The starting design was an 83-residue minibinder against a co-chaperone DjlA N-terminal domain-containing protein from Planctomycetota. All structures and effects on binding below are a prediction model's estimates, presumably reasonable but not measured.

Target sequence: MNITCQSLAARLQAIEPEADVREVARTCLLLCNTLEDLHALENDAALAKAYREMSLKLQVSTDQHAAMTEELEELARSNPEQFSKDQVWVLVRAIKVQSQVLQLYLGGQALDV

Starting binder: MELIKLRLRRQIREMKRTKRRLRRMAERNGGGLPVPIIAVEAFDEEINRAKRATRRMLRALNGEPDAEDDDDDDDDDDDDEDN

Modelled complex:
Amino acid sequence: MNITCQSLAARLQAIEPEADVREVARTCLLLCNTLEDLHALENDAALAKAYREMSLKLQVSTDQHAAMTEELEELARSNPEQFSKDQVWVLVRAIKVQSQVLQLYLGGQALDV
Amino acid sequence: MELIKLRLRRQIREMKRTKRRLRRMAERNGGGLPVPIIAVEAFDEEINRAKRATRRMLRALNGEPDAEDDDDDDDDDDDDEDN
């Protein structure tokens, strides 16, 4: 059986019919890109486990990314010429979170924090 | 503060590169089929929101007025970003 992003999504929708189509799609694309041997996903239980683990990472990353995006928007509306030390630290942290999220999307691992 | 501006410009470039790499990833995995297309669209929406906020912050640090501009010119810089 030839395992593709399309075929994994079809199987996942049968296994987890409540799953959101967009989340299934993103997760399957990342699974296809990150796994060295897709034959490990021929078993439905293995596929469901891999999906849930990757989907959780994506949900956490999406939440962190959205929170940091809101922080940046708030800082941009303030007076950047007079940022406090705390505001600068928030900005540096937001940059780090954005970098971690992008690494996850490209098959890297998020930092152990 | 100039170091932070440099990091923000780098982040914008990395977001554009990531969108391009995700598109290439989808192409390798059945690009014209519905699932890879949906995945790229979902990633693009999230990355574009973050890029917009990052660009807005950079403009604020430069003292530039906040534009209601679009950052929809993402597609035209992937030709110029070769190593």

The binder laid two helices across a largely helical site. Helix 1 followed a hydrophobic strip formed by target Leu91, Ile95, Leu102 and Leu106. Helix 2 began with binder Val35 nestled among target Cys5, Gln6, Ala9 and Ala25. Further along, binder Glu45 and Glu46 formed salt bridges with target Arg22 and Arg26, respectively.

Each step applied substitutions to the incumbent, the best design up to that point. Residues belong to the binder unless marked as the target's.

## Step 1: Thr18→Tyr and Thr54→Val

Against the incumbent, Thr18→Tyr with Thr54→Val was predicted to leave binding about unchanged. On helix 1, tyrosine met target Leu102 and Leu106 just as threonine had. On helix 2, valine lacked the hydroxyl that had hydrogen bonded to target Gln98, suggesting that this bond was dispensable. The starting design stayed.

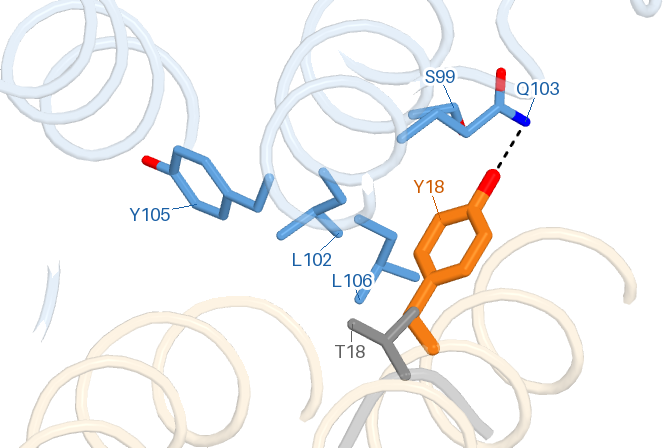
Thr18→Tyr near target Leu102, Tyr105 and Leu106, with the old side chain gray, the new one orange and target residues blue. Here and below, any dashes link polar atoms that lie close in one sampled model; the text follows the consensus of the predictions, so the two can differ.

## Step 2: Arg21→Glu and Leu22→Ile

The binder carrying Arg21→Glu and Leu22→Ile roughly matched the incumbent in predicted binding and was not kept. Position 21 leaned on target Leu106 with either charge, presumably through the nonpolar stem of its side chain. Isoleucine preserved leucine's contact with target Tyr105.

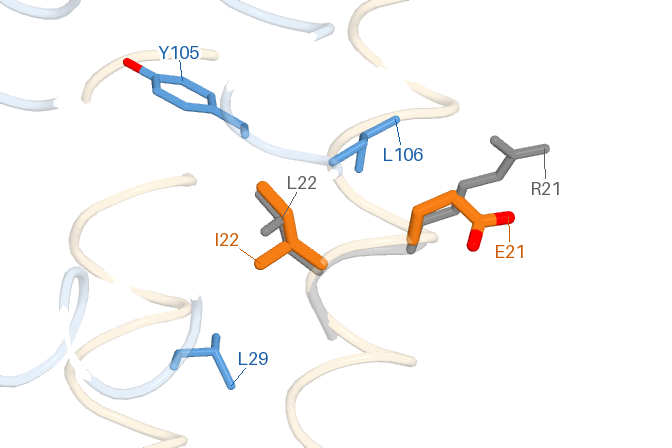
Arg21→Glu and Leu22→Ile beside target Leu29, Tyr105 and Leu106.

## Step 3: Phe43→Trp and Ala53→Tyr

Phe43→Trp with Ala53→Tyr likely left complex formation unaffected. Midway along helix 2, tryptophan retained phenylalanine's partners, target Arg26, Leu30 and Tyr105. Tyrosine reached target Thr69 as well as Glu73, but contacts with target Gln98 were lost elsewhere, perhaps offsetting the gain. The incumbent stood.

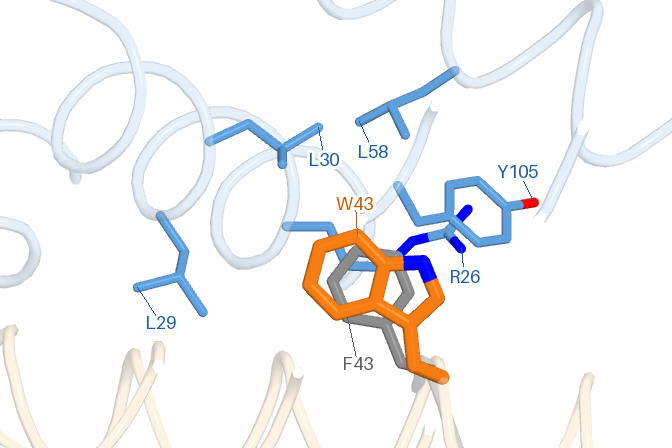
Phe43→Trp among target Arg26, Leu30, Leu58 and Tyr105.

## Step 4: Ala26→Trp and Glu41→Asp

With Ala26→Trp and Glu41→Asp applied, binding was expected to weaken. Ala26, late in helix 1, had rested against target Leu29, which tryptophan only grazed, possibly because the ring was too bulky to settle there. Position 41 stayed at the fringe of target Arg22. The pair was dropped.

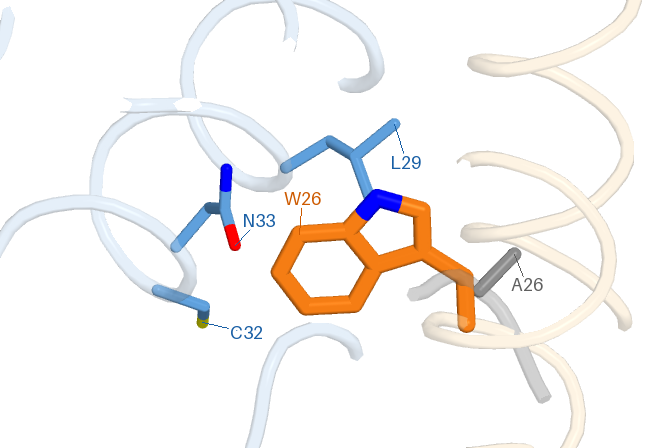
Ala26→Trp near target Leu29, Cys32 and Asn33.

## Step 5: Leu22→Phe and Ala39→Glu

After Leu22→Phe and Ala39→Glu, predicted affinity fell sharply, and neither was kept. The binder could not be placed reliably, so the new contacts are unknown. Ala39 had fitted against target Ala25, Arg26 and Leu29, where a longer, charged side chain may have lacked room. The new ring at position 22, previously beside target Tyr105, could also have contributed.

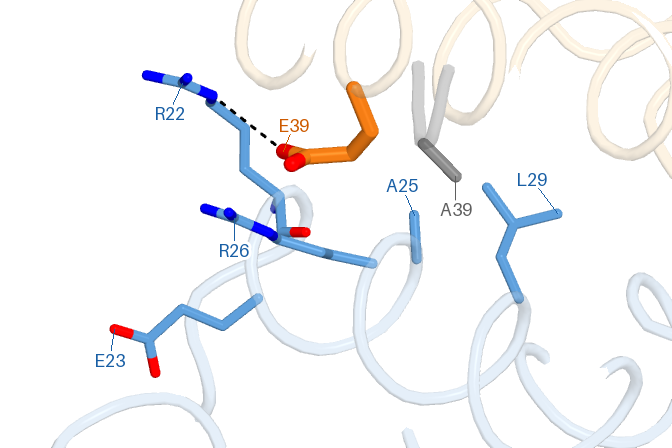
Ala39→Glu with target Arg22, Ala25, Arg26 and Leu29.

## Step 6: Arg7→Val and Met15→Thr

Given Arg7→Val and Met15→Thr, the binder was predicted to bind much as before. Valine maintained arginine's contact with target Ile95. The shorter threonine gave up most of methionine's packing against target Gln98 and Leu102, while Glu46 gained a possibly compensating hydrogen bond to target Thr62. The incumbent remained.

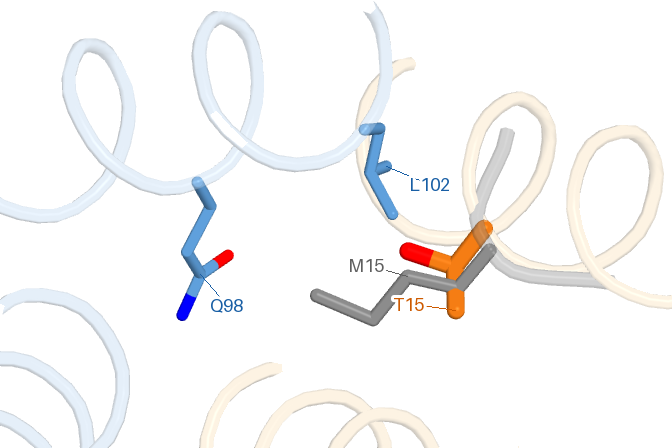
Met15→Thr facing target Gln98 and Leu102.

## Step 7: Glu45→Gln and Glu46→Lys

Glu45→Gln with Glu46→Lys was predicted to yield a binder about equal to the incumbent, and was not adopted. The salt bridges to target Arg22 and Arg26 disappeared, as did hydrogen bonds to target His65 and Tyr105, leaving lysine against target Thr62. The contacts do not explain why such losses were tolerated.

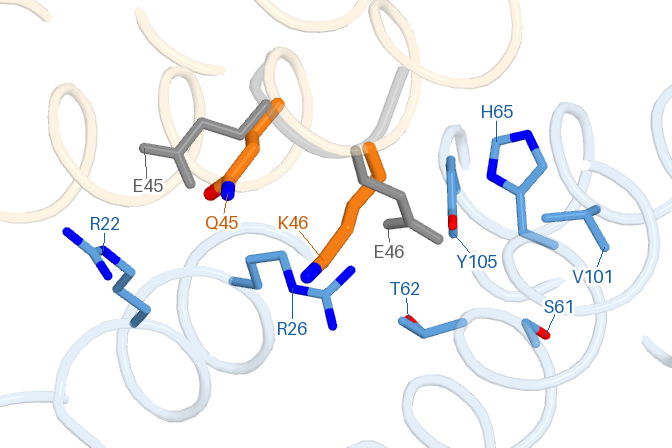
Glu45→Gln and Glu46→Lys opposite target Arg22, Arg26, Thr62, His65 and Tyr105.

## Step 8: Gln11→Leu and Arg21→Glu

The binder carrying Gln11→Leu and Arg21→Glu outperformed the incumbent in predicted binding. Gln11 had touched target Ile95 and hydrogen bonded to target Ser99. Leucine lay against target Ile95, Gln98 and Ser99, and Glu14 took over bonding to that serine. Position 21 still met target Leu106.

Better nonpolar packing at position 11 seems the likelier cause, since Arg21→Glu had been part of a neutral pair in step 2, though neither was tested alone. Both were carried forward.

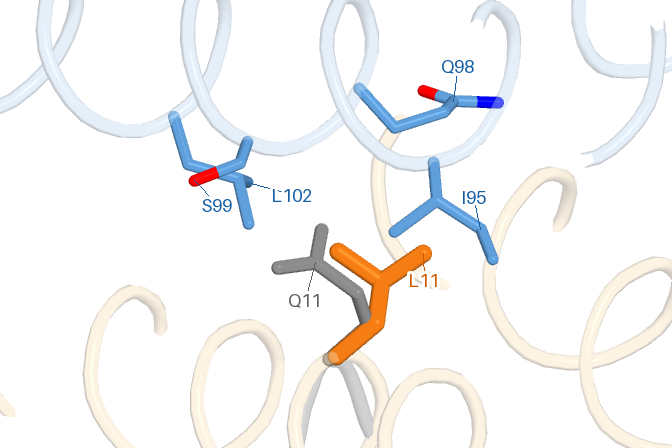
Gln11→Leu beside target Ile95, Gln98 and Ser99.

## Step 9: Leu8→His and Val35→His

Leu8→His with Val35→His likely disfavored complex formation and was discarded. His8 touched target Leu91 in addition to Ile95. His35 added a hydrogen bond to target Gln6 but lost valine's contact with target Cys5. Both placed a polar ring on a largely nonpolar surface, which may have cost more than the new contacts returned.

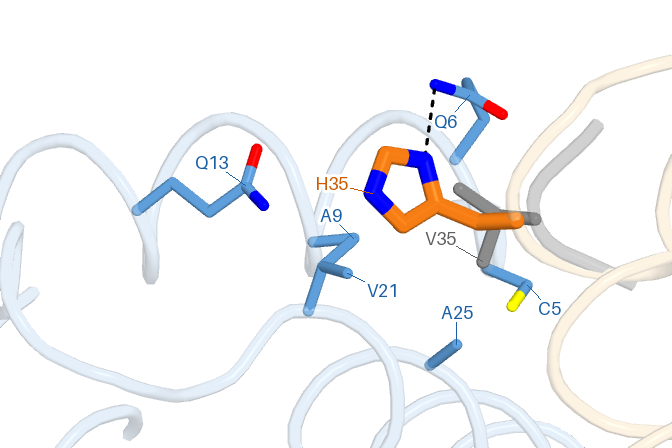
Val35→His among target Cys5, Gln6, Ala9 and Ala25.

## Step 10: Met15→His and Thr54→Ala

With Met15→His and Thr54→Ala applied, binding was expected to strengthen. Histidine preserved methionine's packing against target Gln98 and Leu102 and added a hydrogen bond to target His65, while Glu46 regained its own bond to that residue, lost in step 8. Position 54 only brushed target Leu72 before and after.

A polar ring plausibly suited position 15 because a bonding partner was within reach, although the two substitutions were not separated. Both entered the incumbent.

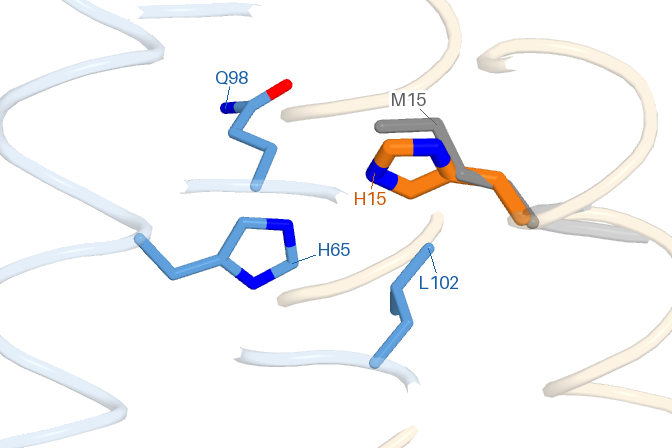
Met15→His with target His65, Gln98 and Leu102.

## Step 11: Leu11→Met and Glu45→Asn

After Leu11→Met and Glu45→Asn, computed affinity dropped steeply, and the incumbent stayed. Methionine exchanged target Ser99 for target Leu72, asparagine lost the salt bridge to target Arg22, and Glu46 let go of target His65. Step 7 had tolerated similar losses at positions 45 and 46, so altered packing at position 11 may have shared the blame.

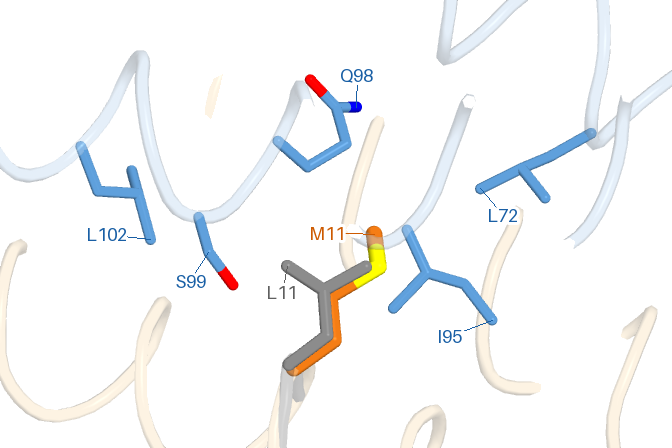
Leu11→Met near target Leu72, Ile95, Gln98 and Ser99.

## Step 12: Pro34→Glu and Val35→Ala

Given Pro34→Glu and Val35→Ala, the binder was predicted to bind far worse and was set aside. Glu34 gained a backbone hydrogen bond to target Gln6, but Ala35 no longer reached target Ala9 and Ala25. Removing valine's branches probably left that patch underfilled, and losing proline may also have loosened the start of helix 2.

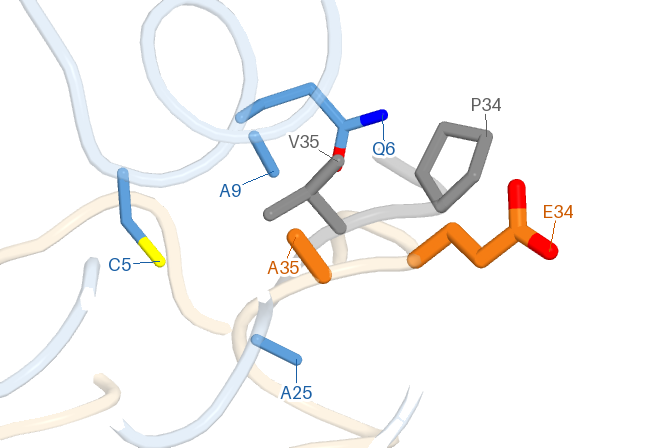
Pro34→Glu and Val35→Ala beside target Cys5, Gln6, Ala9 and Ala25.

## Step 13: Val35→Ala and Glu46→Gln

Against the incumbent, Val35→Ala with Glu46→Gln was predicted to make a much poorer binder. Alanine again fell short of target Ala9 and Ala25. Glutamine lost the salt bridge to target Arg26 and hydrogen bonds to target Thr62, His65 and Tyr105. A second large decline with Ala35 pointed toward position 35, though either substitution could have mattered. Neither was kept.

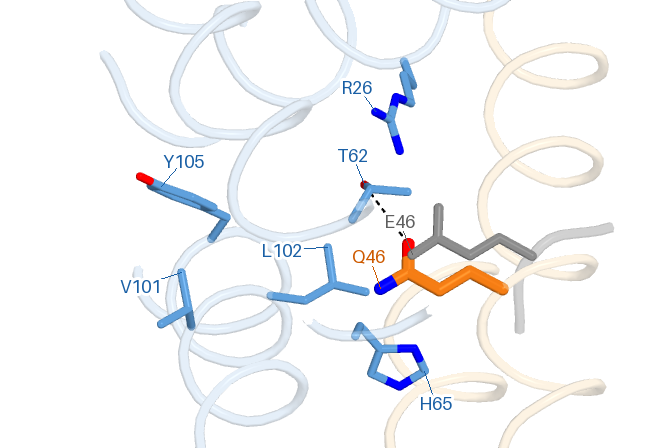
Glu46→Gln among target Arg26, Thr62, His65 and Tyr105.

## Step 14: Ala50→Gly and Asp77→Ala

The binder carrying Ala50→Gly and Asp77→Ala was about level with the incumbent in modelled binding and did not replace it. Without its methyl group, position 50 on helix 2 merely skimmed target His65, apparently at little cost. Position 77, in the acidic tail, had no lasting target contact in either form.

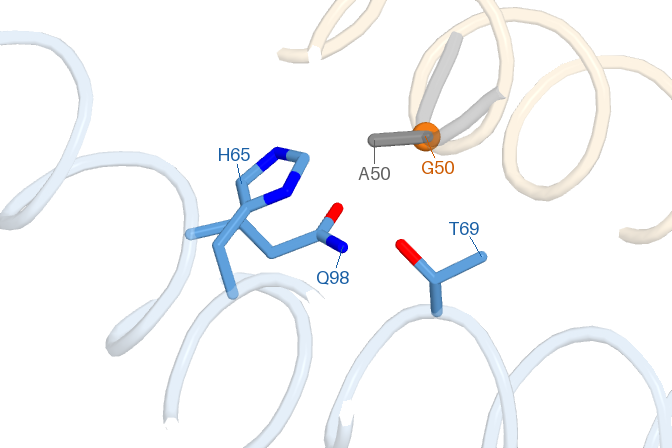
Ala50→Gly near target His65, Thr69 and Gln98.

## Step 15: Pro34→Asn and Ala50→Met

Pro34→Asn with Ala50→Met likely disfavored complex formation strongly and was rejected. Position 34 remained marginal to target Gln6. Methionine reached beyond target His65 to target Thr69, Leu72 and Gln98, yet Ala26, Pro36 and Glu46 all lost interactions. Its bulk may have shifted the binder, though proline loss, shared with step 12, is also plausible.

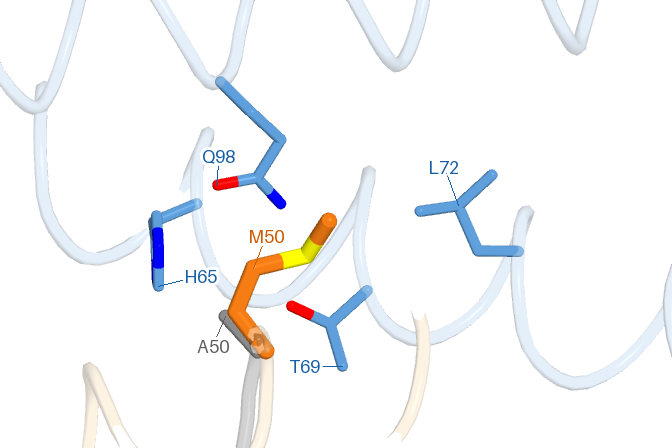
Ala50→Met among target His65, Thr69, Leu72 and Gln98.

## Step 16: Asn29→Met and Glu45→Trp

With Asn29→Met and Glu45→Trp applied, binding was expected to weaken greatly. In the connecting loop, methionine kept target Leu29 and added target Cys32 and Asn33. Tryptophan lost the bridge to target Arg22 without finding a stable partner, and Ile4 and Leu8 slipped off target Leu91, Val92 and Ile95. That displacement may have mattered, but the contacts do not single out a cause. The incumbent held.

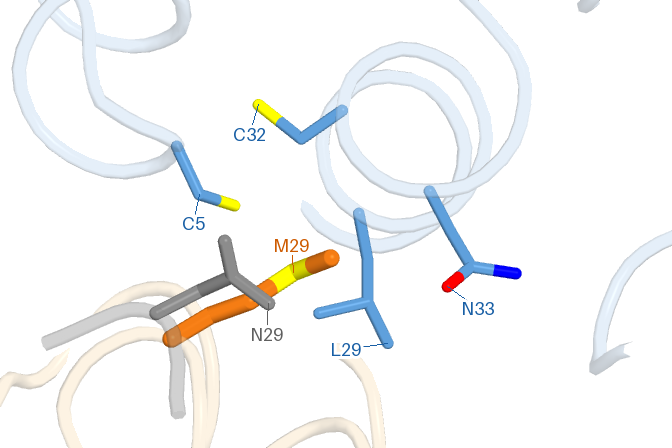
Asn29→Met beside target Leu29, Cys32 and Asn33.

## The resulting design

The best design came from step 10 and carried Gln11→Leu, Met15→His, Arg21→Glu and Thr54→Ala. It was predicted to bind far better than the start, with a confidently modelled interface.

Final binder: MELIKLRLRRLIREHKRTKRELRRMAERNGGGLPVPIIAVEAFDEEINRAKRAARRMLRALNGEPDAEDDDDDDDDDDDDEDN

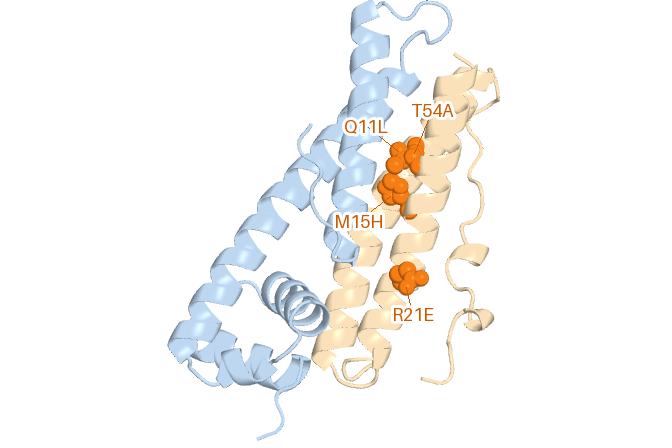
The final complex, with the target pale blue, the binder pale orange and the substituted side chains as orange spheres.

## What the target wants

Along helix 1, the predictions favored nonpolar cover for the target's strip from Leu91 to Leu106, with leucine at position 11 and a histidine at position 15 able to bond to target His65. On helix 2, they favored keeping Pro34, a branched hydrophobic Val35, and small side chains at positions 39 and 50. Glu45 and Glu46 complemented target Arg22 and Arg26 and seem worth retaining, although their joint replacement was tolerated in the starting design.

Predicted binding suffered in designs with added bulk at positions 26, 39 or 50, histidine at 8 and 35, or alanine at 35, sometimes despite new contacts. Because substitutions came in pairs, each of these preferences remains an inference.